# Nanobody designs against a ribosomal protein eL8/eL30/eS12/Gadd45 domain-containing protein

Target sequence: MNLQNLGLLKKAGKIIVGRKAIKYKKKKIKLIILARDLSYRSRRDIQLFAEKNGIDIIIGPTMSEIGEALGSRPVGIIGVCGPYHSLILRK

Starting nanobody, numbered sequentially along the chain: QVQLQESGGGLVQAGGSLRLSCAASGRTDEIFSMGWFRQAPGKEREFVAAIDLNLGTTNYADSVKGRFTISRDNAKNTVYLQMNSLKPEDTAVYYCAAQVTWTTRGRFDYWGQGTQVTVSS

A model of the two together, with the target as the first chain:
């Protein structure tokens, strides 16, 4: 995943942080990114939510790495509200 | 990157059984699902079975339901296809595939090189 592009999307207001915000704004979300060190129970819960709502998921870097890219504390779950192909293109 | 290596193919008589294995390596923590496809000579590649590595949910093609079982190891980097009651029409190259983007419309992003299964009458 391209962490520079994640930071740019945050600056553009296209990033939603956390489970609660994602659930409230689910209609705007096109991609959910899960931290690779998220618990399997939390990952499973979000996979079920995303399936119900037709939202794509990818596994991103660690919670700490995501937090650093966003200029925040460690974050396990984020939503992307716009085009996300630049985040998930294979290098 | 994700690399997939199939094994366990071979020649077997009709009514027999084989167990295929697929080992994933590389960035395996990004895989949501692994599965099997097959392609007989002159035919299109067809879906056989898949398993969600986290949820354990399985899906099968109608042609193999009740005969084939997909499973995974505890490390979630190897999947197995137990093929029972094999028929000559099961003869094909079997490909392992991995999905790194999960969705109801998801595609398999990575593919193995295939292993030959031949079922003689």
């Amino acid at each position: 995943m391209n962490l520079q592009n994640l930071g740019l999307l945050k600056k553009a207001g296209k990033i939603i942080v956390g489970r609660k915000a994602i659930k409230y704004k689910k209609k705007k979300i096109k991609l959910i990114i899960l931290a690779r060190d998220l618990s399997y129970r939390s990952r499973r819960d979000i996979q079920l939510f995303a399936e119900k709502n037709g939202i794509d998921i990818i596994i991103g870097p660690t919670m700490s790495e995501i937090g650093e890219a966003l200029g925040s504390r460690p974050v396990g779950i984020i939503g992307v509200c716009g085009p996300y192909h630049s985040l998930i293109l294979r290098k | 990157q994700v690399q997939l290596q199939e094994s366990g193919g071979g020649l077997v008589q009709a009514g027999g059984s084989l167990r295929l294995s697929c080992a994933a390596s590389g960035r395996t923590d990004e895989i949501f699902s692994m599965g099997w496809f097959r392609q007989a000579p002159g035919k299109e590649r067809e879906f056989v079975a898949a398993i969600d590595l986290n949820l354990g949910t399985t899906n099968y093609a109608d042609s193999v339901k009740g005969r084939f079982t997909i499973s995974r190891d505890n490390a979630k980097n190897t999947v197995y296809l137990q093929m029972n009651s094999l028929k000559p029409e099961d003869t094909a190259v079997y490909y392992c595939a991995a999905q790194v983007t999960w969705t109801t419309r998801g595609r398999f992003d990575y593919w193995g090189q295939g292993t030959q299964v031949t079922v003689s009458s």

All structures and outcomes here come from computation, and no affinity has been measured.

## E30→H + D52→N + T103→S

The starting nanobody, our first parent, has no reliable pose, so we cannot say what these residues touch. Predicted binding seems weaker than the parent's. Removing an acid from each of CDR1 and CDR2 and trimming a CDR3 threonine leaves the pose unresolved.

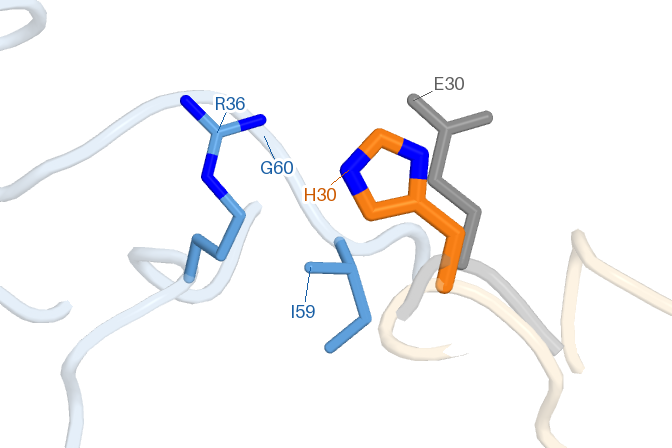
E30→H with target R36, I59 and G60, showing the old side chain in gray, the new in orange and target residues in blue. Dashes in these pictures mark polar contacts in a single prediction; the text counts only contacts that most of the models share.

## F32→D + V100→M + W102→A

These mutations replace two aromatics and a valine, none with known contacts. The variant is predicted to bind worse. No dependable pose emerges, though losing two rings plausibly leaves less surface to bury.

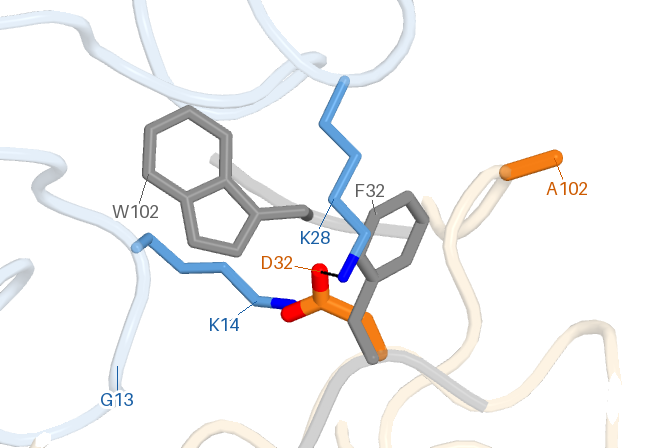
F32→D and W102→A with target G13, K14 and K28, the old binder superimposed on the new pose.

## F32→I + D52→N + T103→L + D109→W

Here the nanobody gives up two acids and makes CDR3 greasier, again at positions with no known partners. The effect is to reduce modelled binding. The extra hydrophobic surface finds no convincing place on the target.

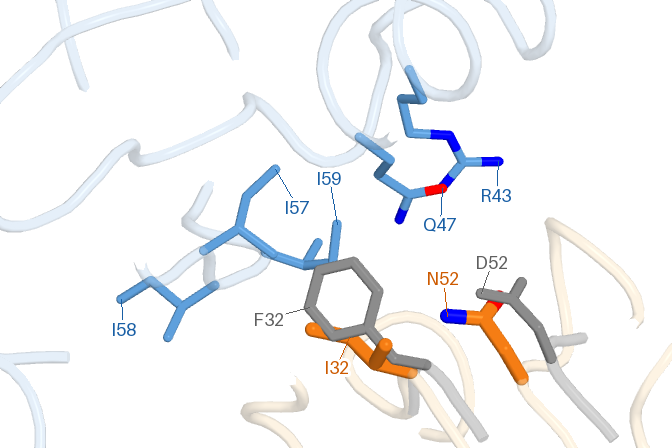
F32→I and D52→N with target R43, Q47 and I57–I59.

## D29→S + F32→G + N54→D + T101→R

Two CDR1 side chains shrink, while CDR2 gains an acid and CDR3 a base, all without a parent interface to consult. With these mutations, the predicted interaction weakens. The placement stays uncertain and offers no explanation.

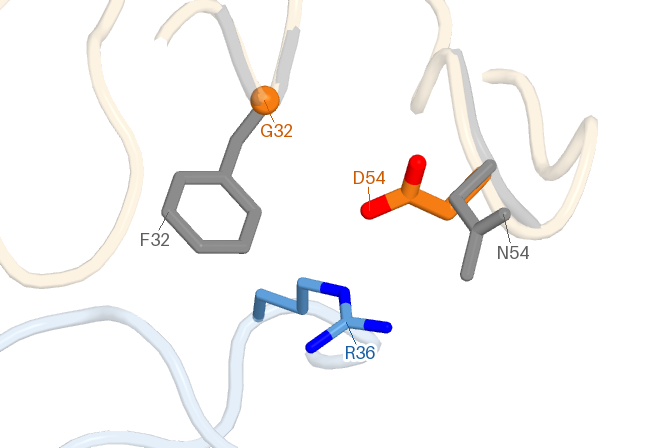
F32→G and N54→D with target R36, the old binder superimposed on the new pose.

## R27→F + T101→E + T103→L

An arginine and two threonines, their contacts unknown, give way to two hydrophobic residues and an acid. Computed binding is down, and the nanobody still does not dock convincingly.

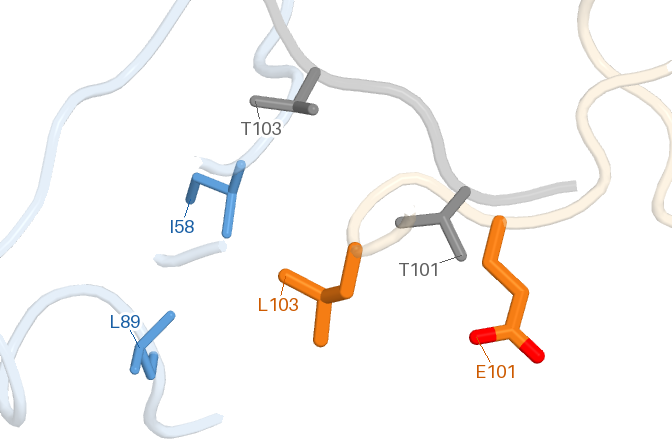
T101→E and T103→L with target I58 and L89, the old binder superimposed on the new pose.

## F32→W + N54→S + V100→I + T103→S

These conservative swaps enlarge two nonpolar residues and shorten two polar ones, none with established partners. Predicted binding appears lower than the parent's. No trustworthy pose tells us why.

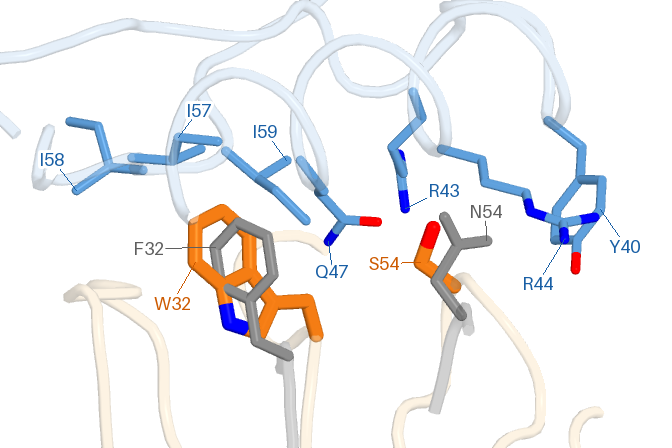
F32→W and N54→S with target Y40, R43, R44, Q47 and I57–I59.

## D52→L + L55→I + D109→N

Two acids are neutralized and a CDR2 leucine becomes β-branched, again with no contacts to go on. The variant is expected to bind less well. Its pose is also unsettled, so the starting sequence remains the parent.

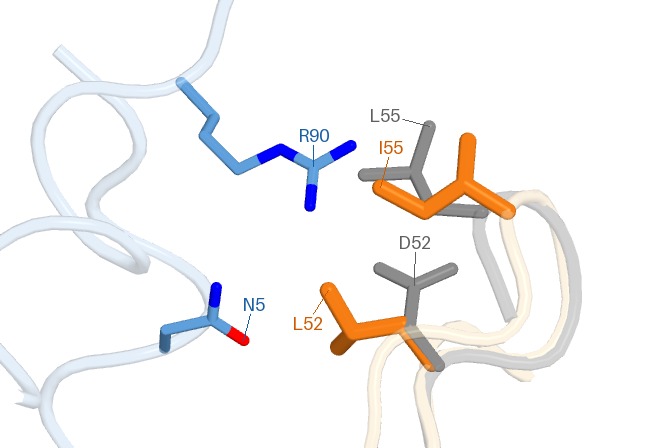
L55→I and D52→L with target N5 and R90, the old binder superimposed on the new pose.

## F32→I + D52→N + L53→F + T101→I

This design revisits F32→I and D52→N with two different companions, still from the undocked parent. The combination boosts predicted binding, and a credible pose appears.

Binder I32 packs against the target strand at I57, I58 and I59, and binder I101 meets I58. In CDR2, N52 only brushes target Q47 and E51, and F53 grazes Y40. Isoleucines nesting against isoleucines are a likely source of the gain, since both sides bury nonpolar surface. Still, F32→I and D52→N did not suffice in their earlier company, and no single mutation can take the credit. This becomes the parent.

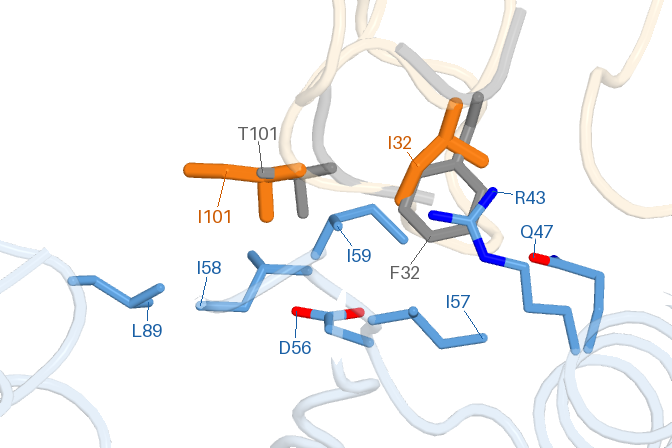
F32→I and T101→I with target R43, Q47, D56–I59 and L89.

## M34→I + G56→E + T103→N

In the parent, binder M34 makes no persistent target contact, G56 skims target Y40, and T103 rests on target D56. Once these are mutated, the modelled interaction is greatly strengthened.

Binder E56 now packs on target Y40, plausibly because glutamate offers methylene groups to the ring where glycine has no side chain. I34 stays off the target, N103 only grazes D56, and the unchanged binder W102 picks up target A50. Better seating of the loops may contribute, but these modest contact changes do not fully explain so large a gain. All three mutations carry forward into the new parent.

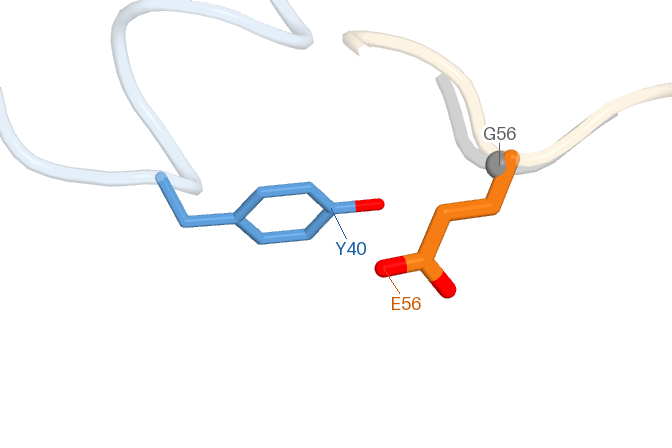
G56→E with target Y40.

## I31→L + W102→G + Y110→R

Binder I31 lightly touches target I59, and Y110 has no stable contact. W102 packs against target Q47, A50, E51 and I57, bridging helix and strand, and forms a backbone-to-backbone hydrogen bond with I57. Predicted binding is sharply down, and the pose is no longer reliable. The missing indole is the obvious suspect: glycine can make the backbone bond, but cannot replace that packing.

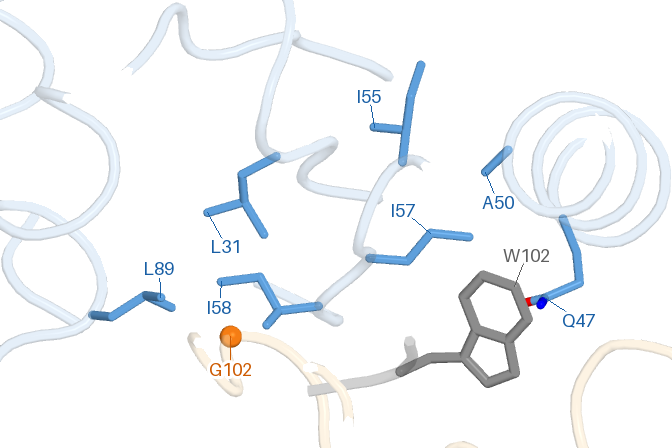
W102→G with target Q47, A50, I57 and I58, the variant superimposed on the parent's pose.

## N54→H + L55→Q + N103→M

Binder N54 packs against and hydrogen-bonds to target Q47, L55 lies on the helix at R44, Q47 and L48, and N103 grazes D56. Computed binding looks far weaker than the parent's, with no dependable pose. Glutamine probably suits the leucine's nonpolar seat poorly, and histidine may not reproduce the asparagine's bonding geometry.

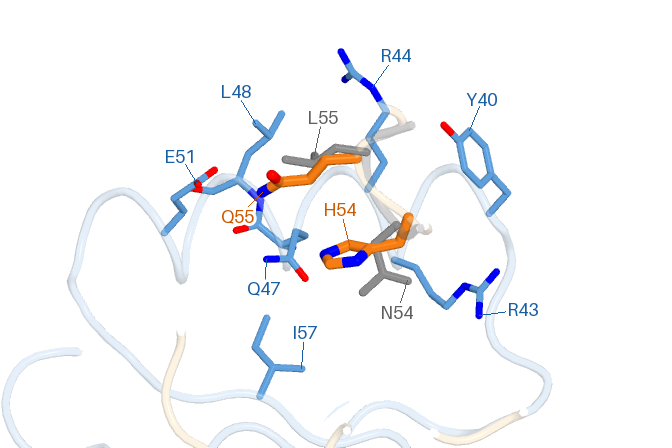
N54→H and L55→Q with target R44, Q47 and L48, the variant superimposed on the parent's pose.

## D29→G + I31→R + N54→S + Y110→V

Binder D29 forms a salt bridge with target R36, I31 brushes I59, N54 bonds to Q47, and Y110 has no steady partner. The variant is predicted to bind much worse.

This design keeps a readable pose. Binder S54 hydrogen-bonds to target R43 and Q47, and I101 gains D56, but G29 merely skims R36 and I59, while R31 and V110 make no lasting contact. The unchanged binder E30 also loses its salt bridge to R36, and I32 loses I58. I suspect CDR1 loosens once its acidic hold is gone and an arginine sits near the target's own.

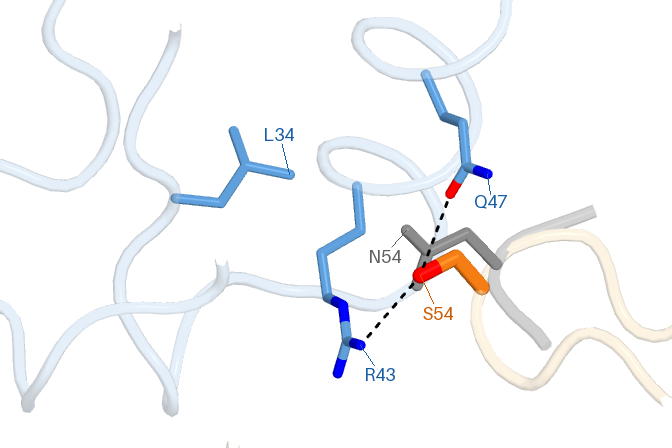
N54→S with target L34, R43 and Q47.

## D29→G + I32→T + W102→Y + T104→H

Binder D29 pairs with target R36, I32 covers I57–I59, W102 spans helix and strand, and T104 just reaches target E51 and G54. These mutations cut modelled binding severely and leave the pose uncertain. Three substantial contacts are altered at once, so we cannot tell whether tyrosine alone could stand in for tryptophan.

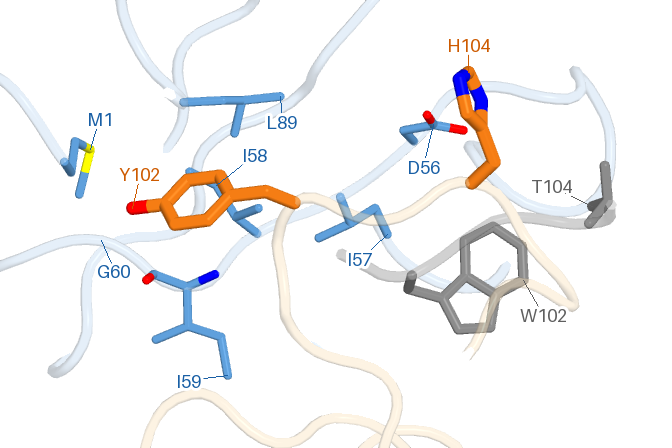
W102→Y and T104→H with target D56–I59 and L89, the variant superimposed on the parent's pose.

## N52→D + I101→T + T104→R

Binder I101 packs between target I58 and L89, while N52 grazes Q47 and T104 grazes E51 and G54. With these replaced, the predicted interaction is badly undermined, and no firm pose remains. Threonine keeps the branching of isoleucine but presents a hydroxyl to two hydrophobic partners, a likely cost, though the two new charges may also matter.

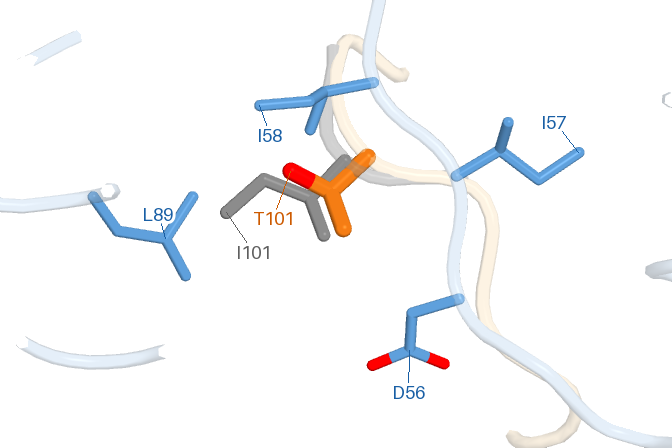
I101→T with target D56, I57, I58 and L89.

## I32→F + N54→D + R105→G

Binder I32 sits on target I57–I59, N54 bonds to Q47, and R105 forms a salt bridge with D56. Expected binding is steeply down, without a reliable pose. Glycine cannot make the salt bridge, and phenylalanine, though hydrophobic, may be the wrong shape for the strand.

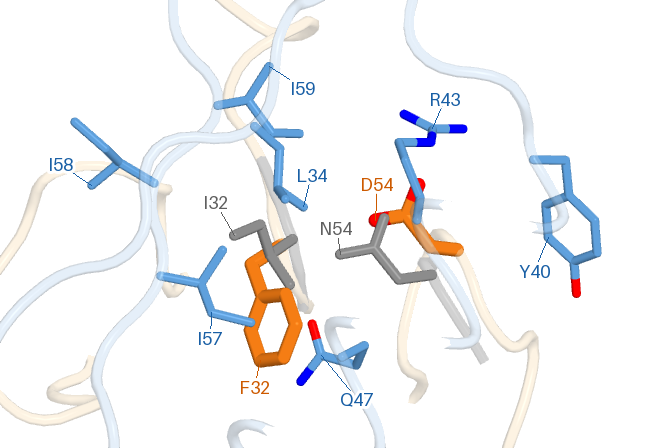
I32→F and N54→D with target Q47 and I57–I59, the variant superimposed on the parent's pose.

## N54→S + R105→M + Y110→W

Binder N54 and R105 hold target Q47 and D56 respectively, while Y110 makes no regular contact. Predicted binding seems far below the parent's, and the docking becomes doubtful. Methionine keeps much of arginine's length without its charge, which may leave target D56 unpaired.

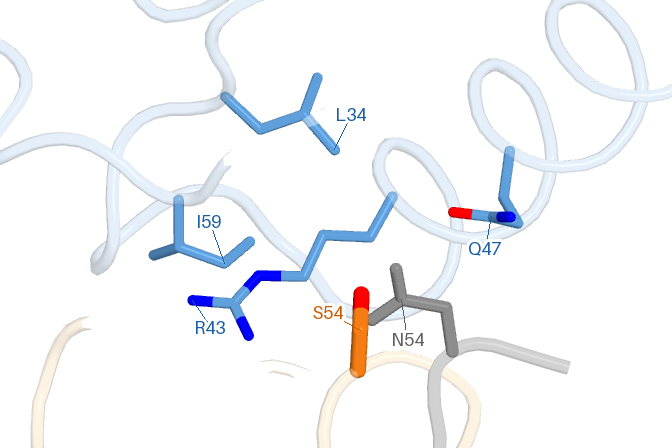
N54→S with target L34, R43, Q47 and I59.

## I32→K + N54→S + R105→K

The same polar contacts to target Q47 and D56 are involved, along with binder I32 on I57–I59. The variant is computed to bind far worse and has no settled pose. Lysine at 105 keeps the charge, so the likelier culprit is lysine at 32, which would face a hydrophobic patch.

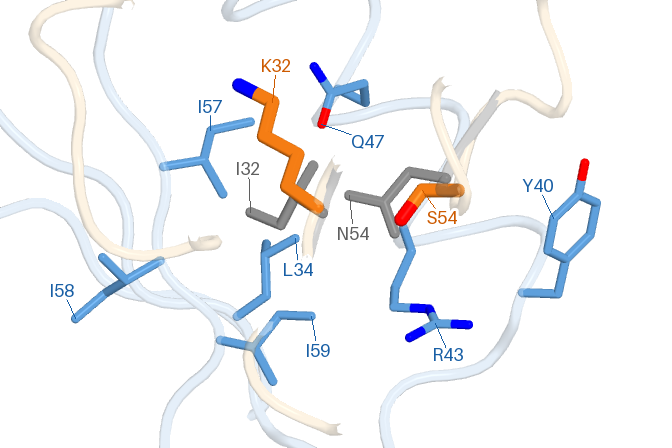
N54→S and I32→K with target Q47 and I57–I59, the variant superimposed on the parent's pose.

## F53→V + I101→T + N103→S + Y110→F

Binder F53 and N103 lightly touch target Y40 and D56, Y110 has no steady contact, and I101 packs on I58 and L89. Together the mutations greatly reduce predicted binding, and the pose becomes unreliable. I101→T again accompanies a large loss, which suggests, without isolating it, that this site favors a nonpolar side chain.

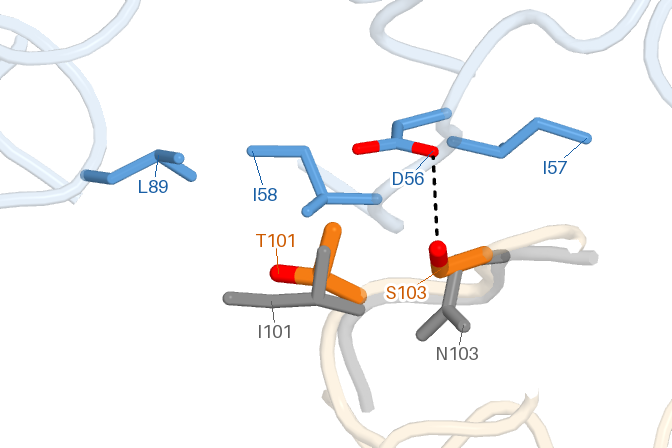
I101→T and N103→S with target D56, I57, I58 and L89.

## E30→D + N54→S + R105→I

Binder E30 and R105 form salt bridges with target R36 and D56, and N54 bonds to Q47. After these mutations, the modelled interaction is weakened.

The nanobody docks differently. Binder D30 has no lasting contact, and S54 hydrogen-bonds to target R36 while packing on R36 and D37. I105 packs on target R43, Q47, I57 and I59 and takes up a backbone hydrogen bond with I57. The strand again attracts a hydrophobic residue, but this arrangement apparently does not repay the lost salt bridges. The parent stays.

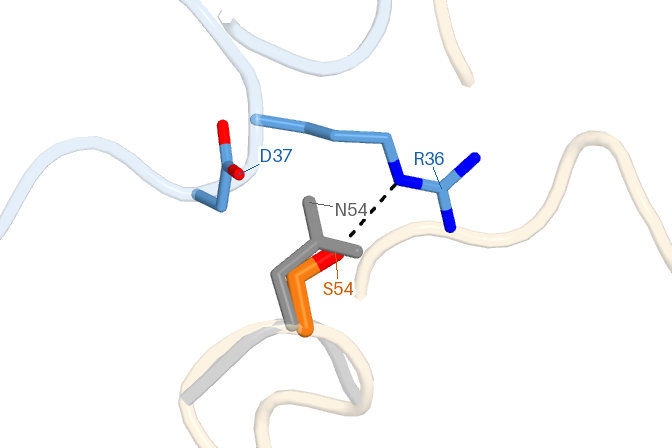
N54→S with target R36 and D37, the old binder superimposed on the new pose.

## The final design

The best design carries F32→I + D52→N + L53→F + T101→I, followed by M34→I + G56→E + T103→N. It has a confident modelled interface and is predicted to bind far better than the start.

Final sequence: QVQLQESGGGLVQAGGSLRLSCAASGRTDEIISIGWFRQAPGKEREFVAAINFNLETTNYADSVKGRFTISRDNAKNTVYLQMNSLKPEDTAVYYCAAQVIWNTRGRFDYWGQGTQVTVSS

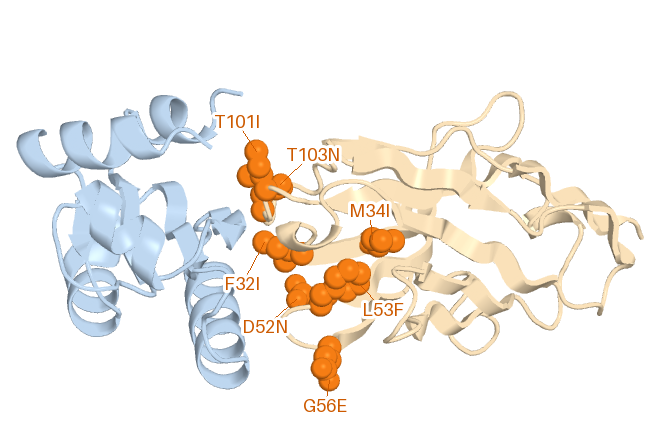
The whole final complex, with the target pale blue, the binder pale orange and side chains that differ from the start as orange spheres.

## What this target wants

The predictions favor hydrophobic packing on the target's I57–I59 strand: branched aliphatic residues at binder 32 and 101, the latter also reaching target L89, and tryptophan at 102, spanning strand and helix while its backbone bonds to I57. Along the target helix, they favor binder N54 hydrogen-bonding to Q47, nonpolar L55 against R44, Q47 and L48, and E56 packing on Y40. Complementary charges complete the interface, with binder D29 and E30 meeting target R36, and binder R105 meeting target D56.

They argue against polar, charged or aromatic replacements at binder 32, polar ones at 55 or 101, shrinking W102, replacing N54 and giving up the salt bridges. Every mutation came with others, so these preferences are best supported as a set.